Designing an antibody against a Cellvibrionaceae NUDIX protein

How does an antibody grip a surface where acidic loops, arginines, exposed backbone and small nonpolar patches sit side by side? Each polar group it buries gives up water and needs a suitable partner in return. That is the problem posed by this NUDIX domain-containing protein from Cellvibrionaceae.

Target: MDKACPVVLRNRENQLEILAFRHPLAGTQLVKGTIEPGEASFAASQRELFEEAGITLKAKDQLLKWQRRPDEPIWDIWVMEPGDHLPDCWDHYCEDDGGRLFHYFWHPLSLSTDSEWHPVFVDALTAIRETIVNTQHWRVK

Starting antibody Fv: VH: QVQLVQSGAEVKKPGASVKVSCKAFGYSFDYYDIHWVRQAPGQGLEWVGWINPYSGNTRYAQKFQGRVTMTRDTSISTAYMELSRLRSDDTAVYYCARMDFEDDDGKFDYWGQGTMVTVSS VL: DIQMTQSPSSVSASVGDRVTIACQASQSIGRNLNWYQQRPGKAPQLLIYKASTLQSGVPSRFSGSGSGTDFTLTINSLQPEDFATYYCQQALDYPLTFGGGTKLEIK

The two are predicted to dock like this:
């Protein structure tokens, strides 16, 4: 089942930061969820962001379709509206995930990941970082 | 079909070490964490820890910190749990089980058949 | 650590009976509660996750309910293969912890 991944970026002190959260069992992750039958991946990105983080942002650009390995799901990764107005951190109670508290924070995009990051998301973050660097030259006004 | 197959029963003396293997079939080995859960004879289930097979990252229950080491060999889709300085109260069946991190349910949907480790003098 | 308490520790019942098993968490765990069946000499098997969702292939006579701290596993119309030990497991936080088990015996 293909996945949607809503990437939320902010600019803080001339550095891009990406929204991440702490899962009590699985460690540091990005928002991700299954695309439902008949659902567009941009719509899934918006829905998952609201469900898991409690925020409403529209999808702006499809960043990449990413597959870590041939036998794993394809992730449709979308850059969302900028998150510059969002708090530096917050907690969100996600009822859809069995009633679990997620702690949201910002990770500088250029910063390496520590051991708290779940390895699948280390790989996803690497792909996201590389793609943003390559496209930033033509998107910056 | 998803299957976890564990190594055979072991008999050990106090102070020795044991290494139990868990070979995975039928799924992407790197996509699920492997947890270890033990059950002493006539007793309940006790979580020992987990390993992420891709990164090799581990987490151990406090009780086992310093005595347990979890490793894996991704080329043969096999996870290992080594328990050192064995005591008689380490006598138990040791299970491996997988956990799907993606759905965040914290559930063990597939279990190995268990490995009996007997520690006796 | 989150402590899980099961009751009763054992229950005797007959084929066709309705059996209810309780599980209590020492703090709220939302719906992060899983149930397992363990037949003698076998590994546990997942029955229910997220308190009330049946695992694929599990007969509909099994059901789960509850949230917060109090949870119930119900077996309707008990079958011979249901005589086993049942464990609850909290899935909120590490260390993952199990209830002490409930042994379901034939009367």
């Amino acid at each position: 089942m293909d996945k949607a991944c809503p990437v939320v970026l902010r600019n803080r002190e001339n550095q891009l930061e990406i929204l991440a959260f702490r899962h009590p069992l699985a460690g540091t992750q990005l928002v991700k969820g299954t695309i439902e039958p008949g659902e567009a991946s941009f719509a899934a990105s918006q829905r998952e962001l609201f469900e898991e983080a409690g925020i409403t942002l529209k999808a702006k650009d499809q960043l990449l379709k990413w597959q870590r390995r041939p036998d794993e799901p394809i992730w449709d990764i979308w850059v969302m509206e900028p998150g510059d107005h969002l708090p530096d951190c917050w907690d969100h109670y996600c009822e859809d995930d069995g009633g679990r508290l997620f702690h949201y924070f910002w990770h500088p995009l250029s910063l390496s990941t520590d051991s708290e990051w779940h390895p699948v998301f280390v790989d996803a973050l690497t792909a996201i970082r590389e793609t943003i660097v390559n496209t930033q030259h033509w998107r910056v006004k | 079909q998803v299957q976890l197959v564990q190594s055979g029963a072991e008999v050990k003396k106090p102070g020795a070490s044991v290494k139990v293997s868990c070979k995975a079939f039928g799924y992407s080995f790197d996509y699920y964490d492997i947890h270890w859960v033990r059950q002493a004879p006539g007793q309940g289930l006790e979580w020992v820890g987990w390993i992420n097979p891709y990164s090799g990252n581990t987490r151990y229950a406090q009780k086992f910190q310093g005595r347990v080491t979890m490793t894996r060999d991704t080329s043969i889709s096999t996870a290992y749990m080594e328990l050192s300085r064995l005591r008689s109260d380490d006598t138990a069946v040791y299970y491996c089980a997988r956990m799907d991190f993606e759905d965040d349910d914290g559930k063990f949907d597939y279990w190995g058949q268990g490995t009996m480790v007997t520690v006796s003098s | 650590d989150i402590q899980m308490t099961q009751s009763p520790s054992s229950v005797s019942a007959s084929v066709g009976d309705r059996v209810t098993i309780a599980c209590q968490a020492s703090q709220s765990i939302g719906r992060n509660l899983n149930w397992y069946q363990q037949r003698p000499g076998k590994a546990p098997q997942l029955l229910i996750y997220k308190a009330s969702t049946l695992q694929s292939g599990v007969p509909s006579r099994f059901s789960g309910s509850g949230s917060g701290t109090d949870f119930t596993l119900t077996i309707n119309s008990l079958q011979p293969e249901d005589f086993a030990t049942y464990y609850c497991q909290q899935a909120l936080d590490y260390p993952l912890t199990f209830g002490g088990g409930t042994k379901l015996e034939i009367k």

All structures and outcomes here are computed predictions, with no affinity measurements behind them. HC and LC mark the antibody's heavy and light chains, each numbered sequentially; residues without a chain label belong to the target.

1. What do HC F101S, LC G30V and LC R31T do together? HC Phe101 rests against His118, LC Gly30 grazes Gly98, and LC Arg31 hydrogen-bonds to the backbone of Glu95 and Gly98. Prediction: The modelled interaction gets much weaker than at the start. No reliable pose emerges, so blaming the lost ring or arginine is only a guess.

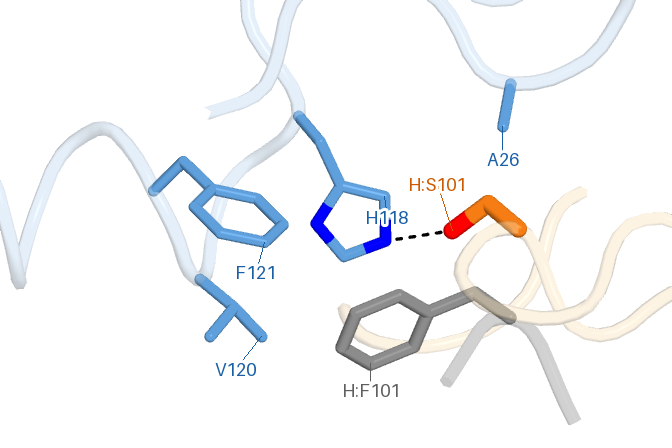
HC F101S near target His118 and Phe121, with the old side chain gray, the new one orange and target residues blue. Here and below, any dashes link polar atoms that lie close in one sampled model; the description keeps to bonds found in a majority of the models.

2. How do HC E102S and LC Y94M fare? HC Glu102 forms a salt bridge with Lys3, while LC Tyr94 lies against Leu25 and hydrogen-bonds to its backbone. Prediction: The pair is expected to reduce affinity. The pose is uncertain, though serine cannot preserve a salt bridge.

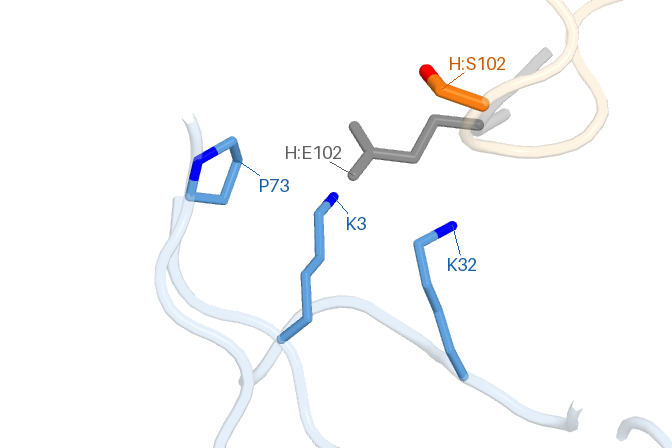
HC E102S with target Lys3, Lys32 and Pro73.

3. What about HC S55D, LC R31Y and LC N32S? HC Ser55 has no steady partner; LC Arg31 and LC Asn32 hold the backbone around Gly98, and the asparagine also bonds to Arg100. Prediction: The modelled interface deteriorates sharply. No dependable pose results, possibly because the hold on that loop is disturbed.

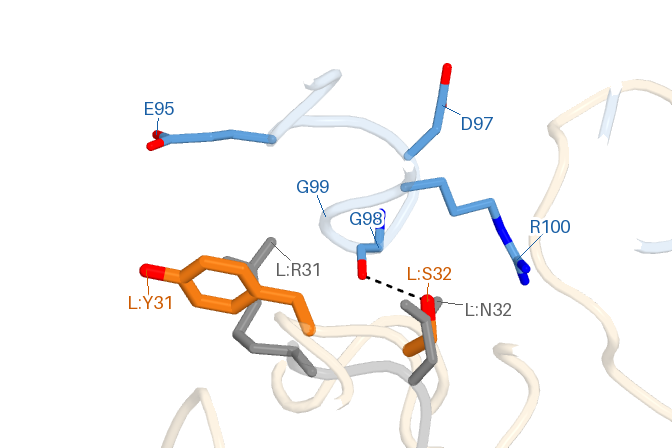
LC R31Y and N32S with target Glu95, Gly98 and Arg100.

4. What happens with HC Y54L, where the tyrosine leans on Pro119? Prediction: The swap is predicted to be tolerated, without gain, and is not kept. Leucine also meets Pro119, suggesting that a ring is dispensable in this pose.

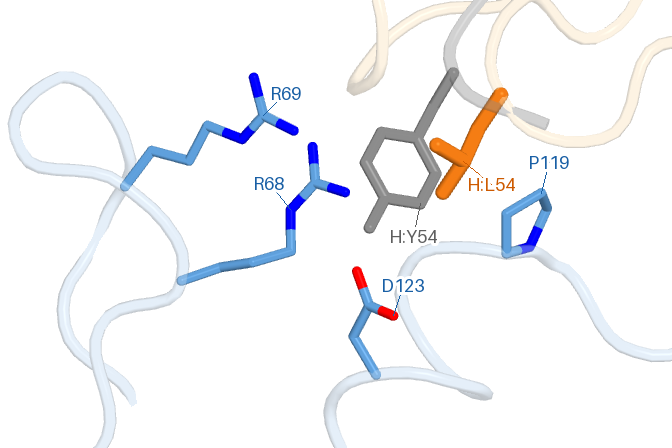
HC Y54L with target Arg68, Pro119 and Asp123.

5. What does the longer acid of HC D104E change? HC Asp104 touches His23, makes a backbone hydrogen bond to Arg100 and sits near the similarly charged Asp97. Prediction: Modelled binding stays about level. Glutamate hydrogen-bonds to His23 and Gln29, but remains near Asp97, so any repulsion probably persists.

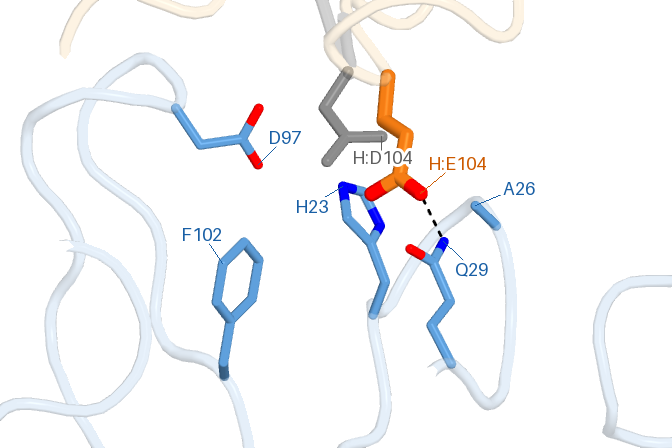
HC D104E with target His23, Gln29 and Asp97.

6. How do HC D103K, LC L92V and LC Y94V combine? HC Asp103 brushes Asp97, the LC Leu92 backbone bonds to Arg100, and LC Tyr94 holds Leu25. Prediction: This variant is predicted to diminish binding greatly. Without a trustworthy pose, reduced coverage of Leu25 is just one possible cause.

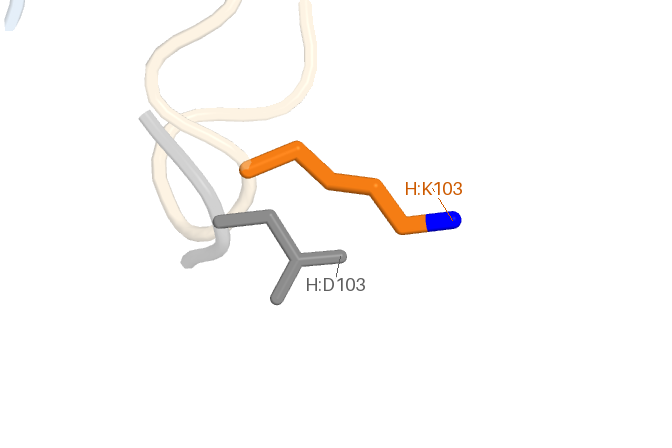
HC D103K, with no target residue close enough to draw.

7. What follows from HC Y54D, LC A91D and LC Y94F? The original residues contact Pro119, Arg100 and Leu25, respectively. Prediction: Expected affinity hardly changes, and the start remains the running best. HC Asp54 gains a salt bridge to Arg68, as does LC Asp91 to Arg100. However, HC Asp54 lies near Asp123 and LC Phe94 loses the hydrogen bond to Leu25, so gains and costs may cancel.

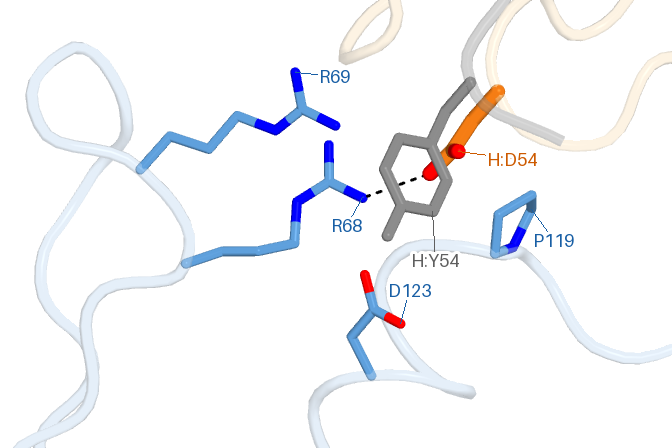
HC Y54D with target Arg68, Pro119 and Asp123.

8. What do HC N52L and LC N32Y bring? HC Asn52 contacts Pro119, and LC Asn32 bonds to Arg100 and the backbone of Gly98 and Gly99. Prediction: The modelled interaction gets much stronger, making this the running best. HC Leu52 only skims Pro119, while LC Tyr32 lies against Asp97 and Arg100, still bonding to the latter. The pose shifts: HC contacts with Arg69 and Glu72 disappear, and HC Tyr31 settles against Arg68 and Pro119 and bonds to Asp123. This reseating may explain the gain, but neither swap can take sole credit.

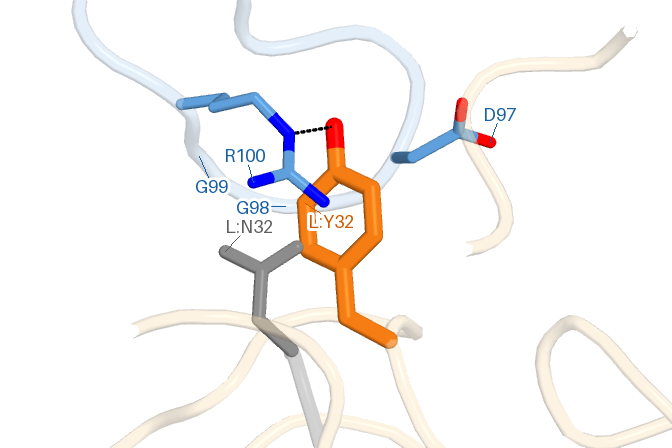
LC N32Y with target Asp97, Gly98, Gly99 and Arg100.

9. What if HC D104N removes a charge? HC Asp104 now hydrogen-bonds to His23 and forms a salt bridge with Arg100. Prediction: The swap is predicted to be severely damaging. No reliable pose is found, suggesting that this arrangement depends on the salt bridge.

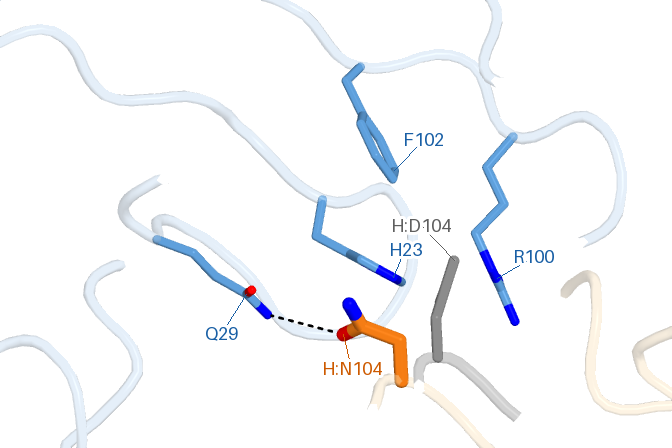
HC D104N with target His23, Gln29 and Arg100.

10. How does HC D105V fare, where the aspartate has no lasting target contact? Prediction: The modelled interface deteriorates. Valine finds no partner either, while HC Glu102 loses its bridge to Lys3 and HC Asp104 its packing against Arg100. The effect may travel through the loop's shape.

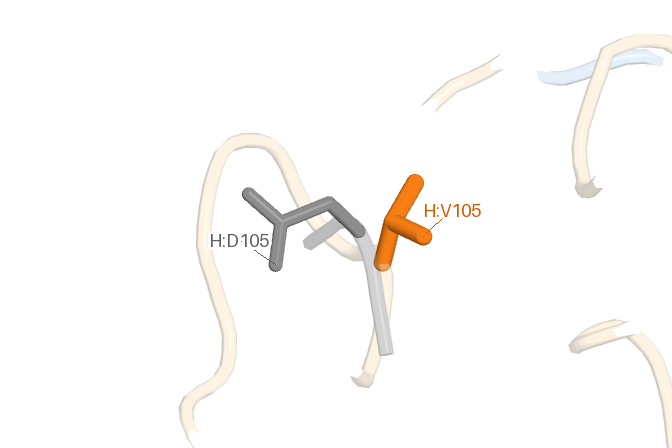
HC D105V, with no target residue within drawing range.

11. What comes of HC S55G, where serine just grazes Ser115? Prediction: It is expected to reduce affinity substantially. Glycine makes no steady contact, and the pose shifts: HC Ser28 regains Glu72, while HC Tyr31 leaves Arg68, Pro119 and Asp123. Added backbone flexibility may undermine the newer seating.

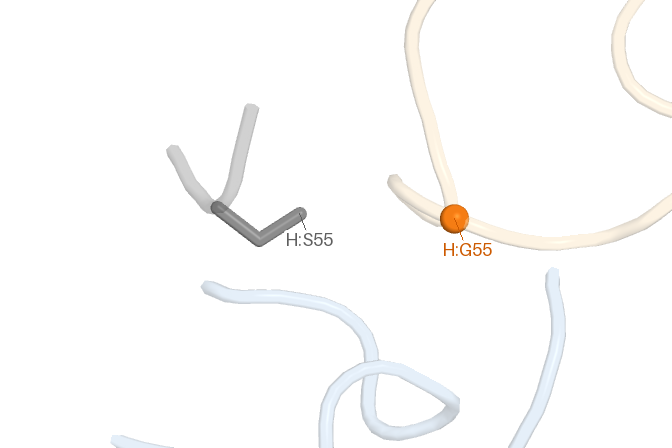
HC S55G, with the old binder laid onto the new pose and no target residue near enough to draw.

12. What do HC Y54R and LC D93G do? HC Tyr54 rests on Pro119, and LC Asp93 lightly touches Leu25. Prediction: The modelled interaction gets far weaker. Arginine keeps Pro119 and adds a salt bridge to Asp123, glycine still brushes Leu25, and LC Lys50 loses its packing against Asp97. These contacts do not explain so large a drop.

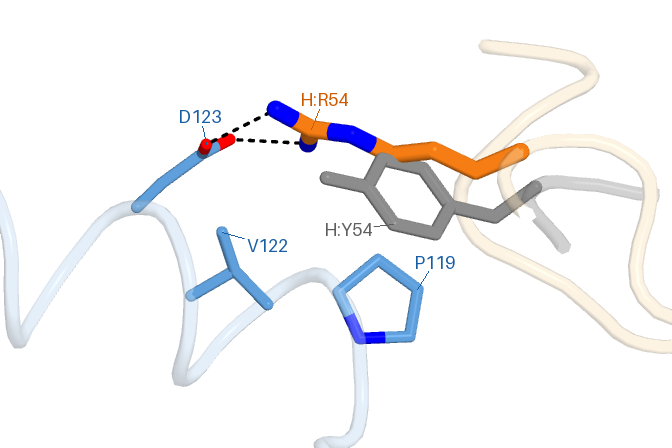
HC Y54R with target Pro119, Val122 and Asp123.

13. What about HC D33H, HC D104N and LC Y32N? HC Asp33 has no steady contact, HC Asp104 engages His23 and Arg100, and LC Tyr32 meets Asp97 and Arg100. Prediction: The trio is predicted to boost binding and becomes the running best. HC His33 grazes Leu25 and Ala26, HC Asn104 bonds to His23 and Gln29, and the restored LC Asn32 regains the Gly98 and Gly99 backbone. HC D104N alone was damaging in the model, so its effect apparently depends on the accompanying swaps.

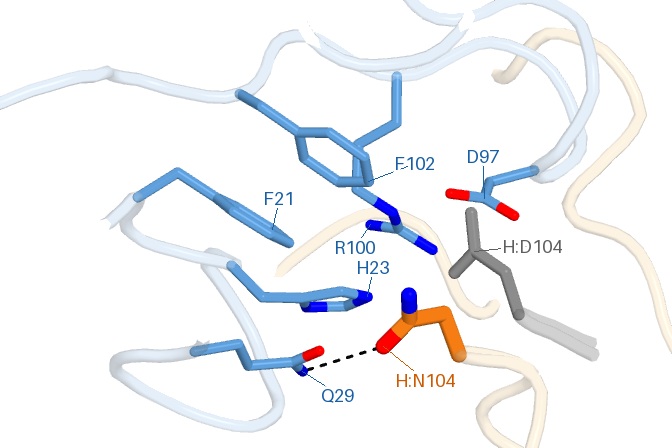
HC D104N with target His23, Gln29, Asp97 and Arg100.

14. How does HC Y54D fare alone, now that the tyrosine spans Pro119 and Val122? Prediction: It is predicted to diminish binding sharply. Aspartate keeps Pro119 and pairs with Arg68, but loses Val122 and sits near Asp123. Lost packing and repulsion probably outweigh the salt bridge here.

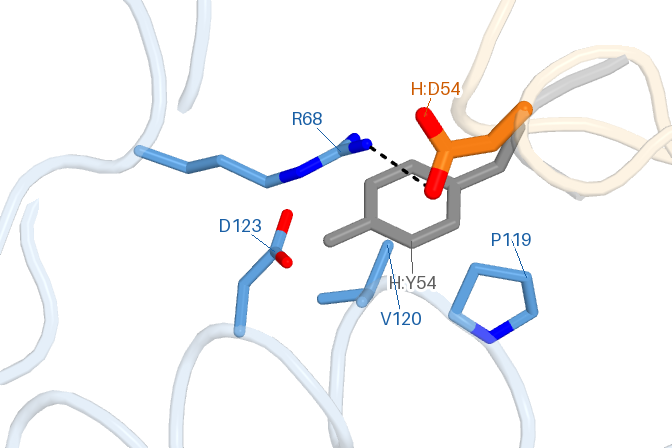
HC Y54D with target Arg68, Pro119 and Asp123, the old binder laid onto the new pose.

15. What if HC Y54I replaces that same ring on Pro119 and Val122? Prediction: The modelled interface deteriorates greatly. Isoleucine reaches only Pro119. Since leucine was tolerated in the starting pose, tyrosine's reach may matter more after reseating, or isoleucine's branching may fit poorly.

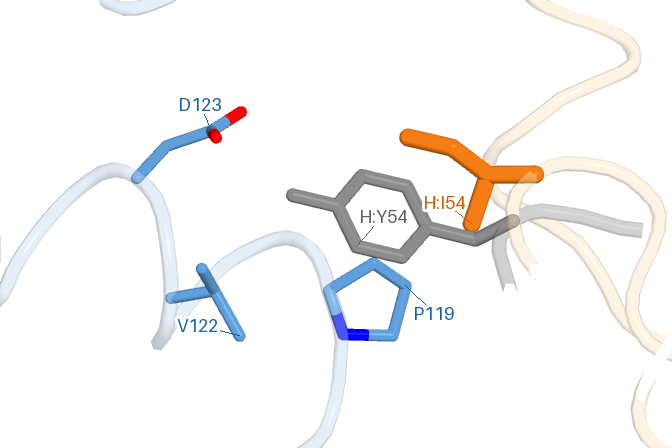
HC Y54I with target Pro119, Val122 and Asp123.

16. How do HC F101L, LC N32F and LC Y94R combine? HC Phe101 now covers Leu25 and Ala26, LC Asn32 bonds to Gly98, Gly99 and Arg100, and LC Tyr94 holds Leu25. Prediction: The variant is predicted to be very damaging. Its pose is unresolved; disturbed packing around Leu25 and lost hydrogen bonds are both plausible causes.

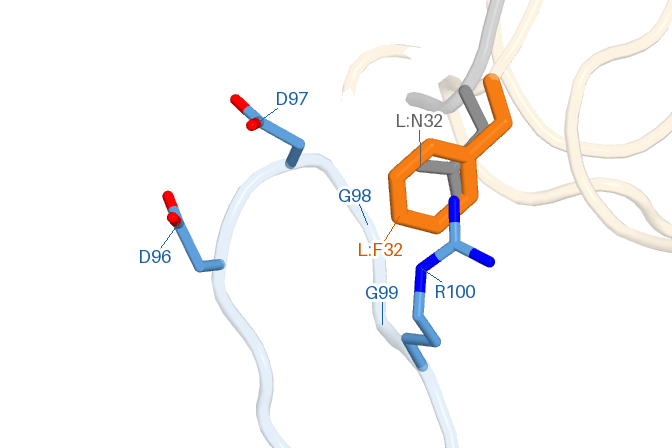
LC N32F with target Gly98, Gly99 and Arg100.

17. What does HC D105V do in this background, where the aspartate again lacks a steady partner? Prediction: The swap is expected to enhance affinity and is kept. Valine only brushes Asp97 and Gly98, but HC Asn104 gains a hydrogen bond to Asp97 and packing against Asp97 and Phe102. Removing the charge may let the loop settle closer when its neighbor is asparagine, an option missing in variant 10.

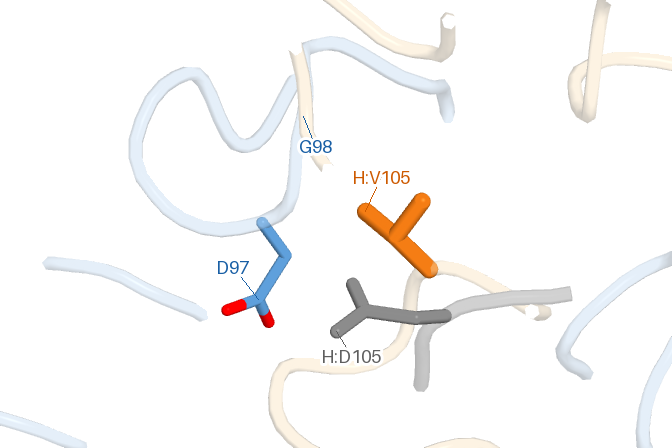
HC D105V with target Asp97 and Gly98.

The overall best is variant 17, which carries HC D33H, N52L, D104N and D105V. Its interface is confidently modelled, and its predicted binding is far stronger than the start's.

Final design: VH: QVQLVQSGAEVKKPGASVKVSCKAFGYSFDYYHIHWVRQAPGQGLEWVGWILPYSGNTRYAQKFQGRVTMTRDTSISTAYMELSRLRSDDTAVYYCARMDFEDNVGKFDYWGQGTMVTVSS VL: DIQMTQSPSSVSASVGDRVTIACQASQSIGRNLNWYQQRPGKAPQLLIYKASTLQSGVPSRFSGSGSGTDFTLTINSLQPEDFATYYCQQALDYPLTFGGGTKLEIK

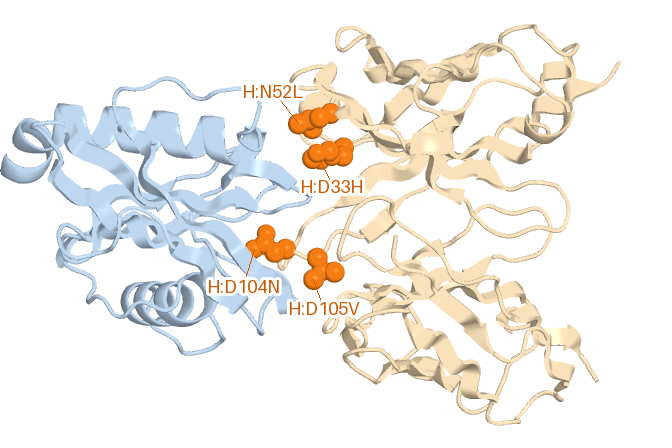
The final complex, with the target pale blue, the binder pale orange and side chains that differ from the start as orange spheres.

What does this target want? The predictions favor aromatic side chains on its nonpolar patches: HC Tyr31 and HC Tyr54 around Pro119, with HC Leu52 alongside, and HC Phe101 and LC Tyr94 around Leu25. The evidence for that last pair comes from contacts and combined swaps.

Along the loop from Asp97 to Arg100, they favor hydrogen bonds from LC Arg31, LC Asn32 and the backbone of LC Ala91 and LC Leu92. Neutral HC Asn104 and HC Val105 suit the area around Asp97, but only in the tested background containing HC His33 and LC Asn32.

The predictions argue against glycine at HC position 55 and against replacing HC Tyr54 once the antibody has reseated. They also caution against trusting an added salt bridge, since no variant that forms one from HC position 54 improves modelled binding.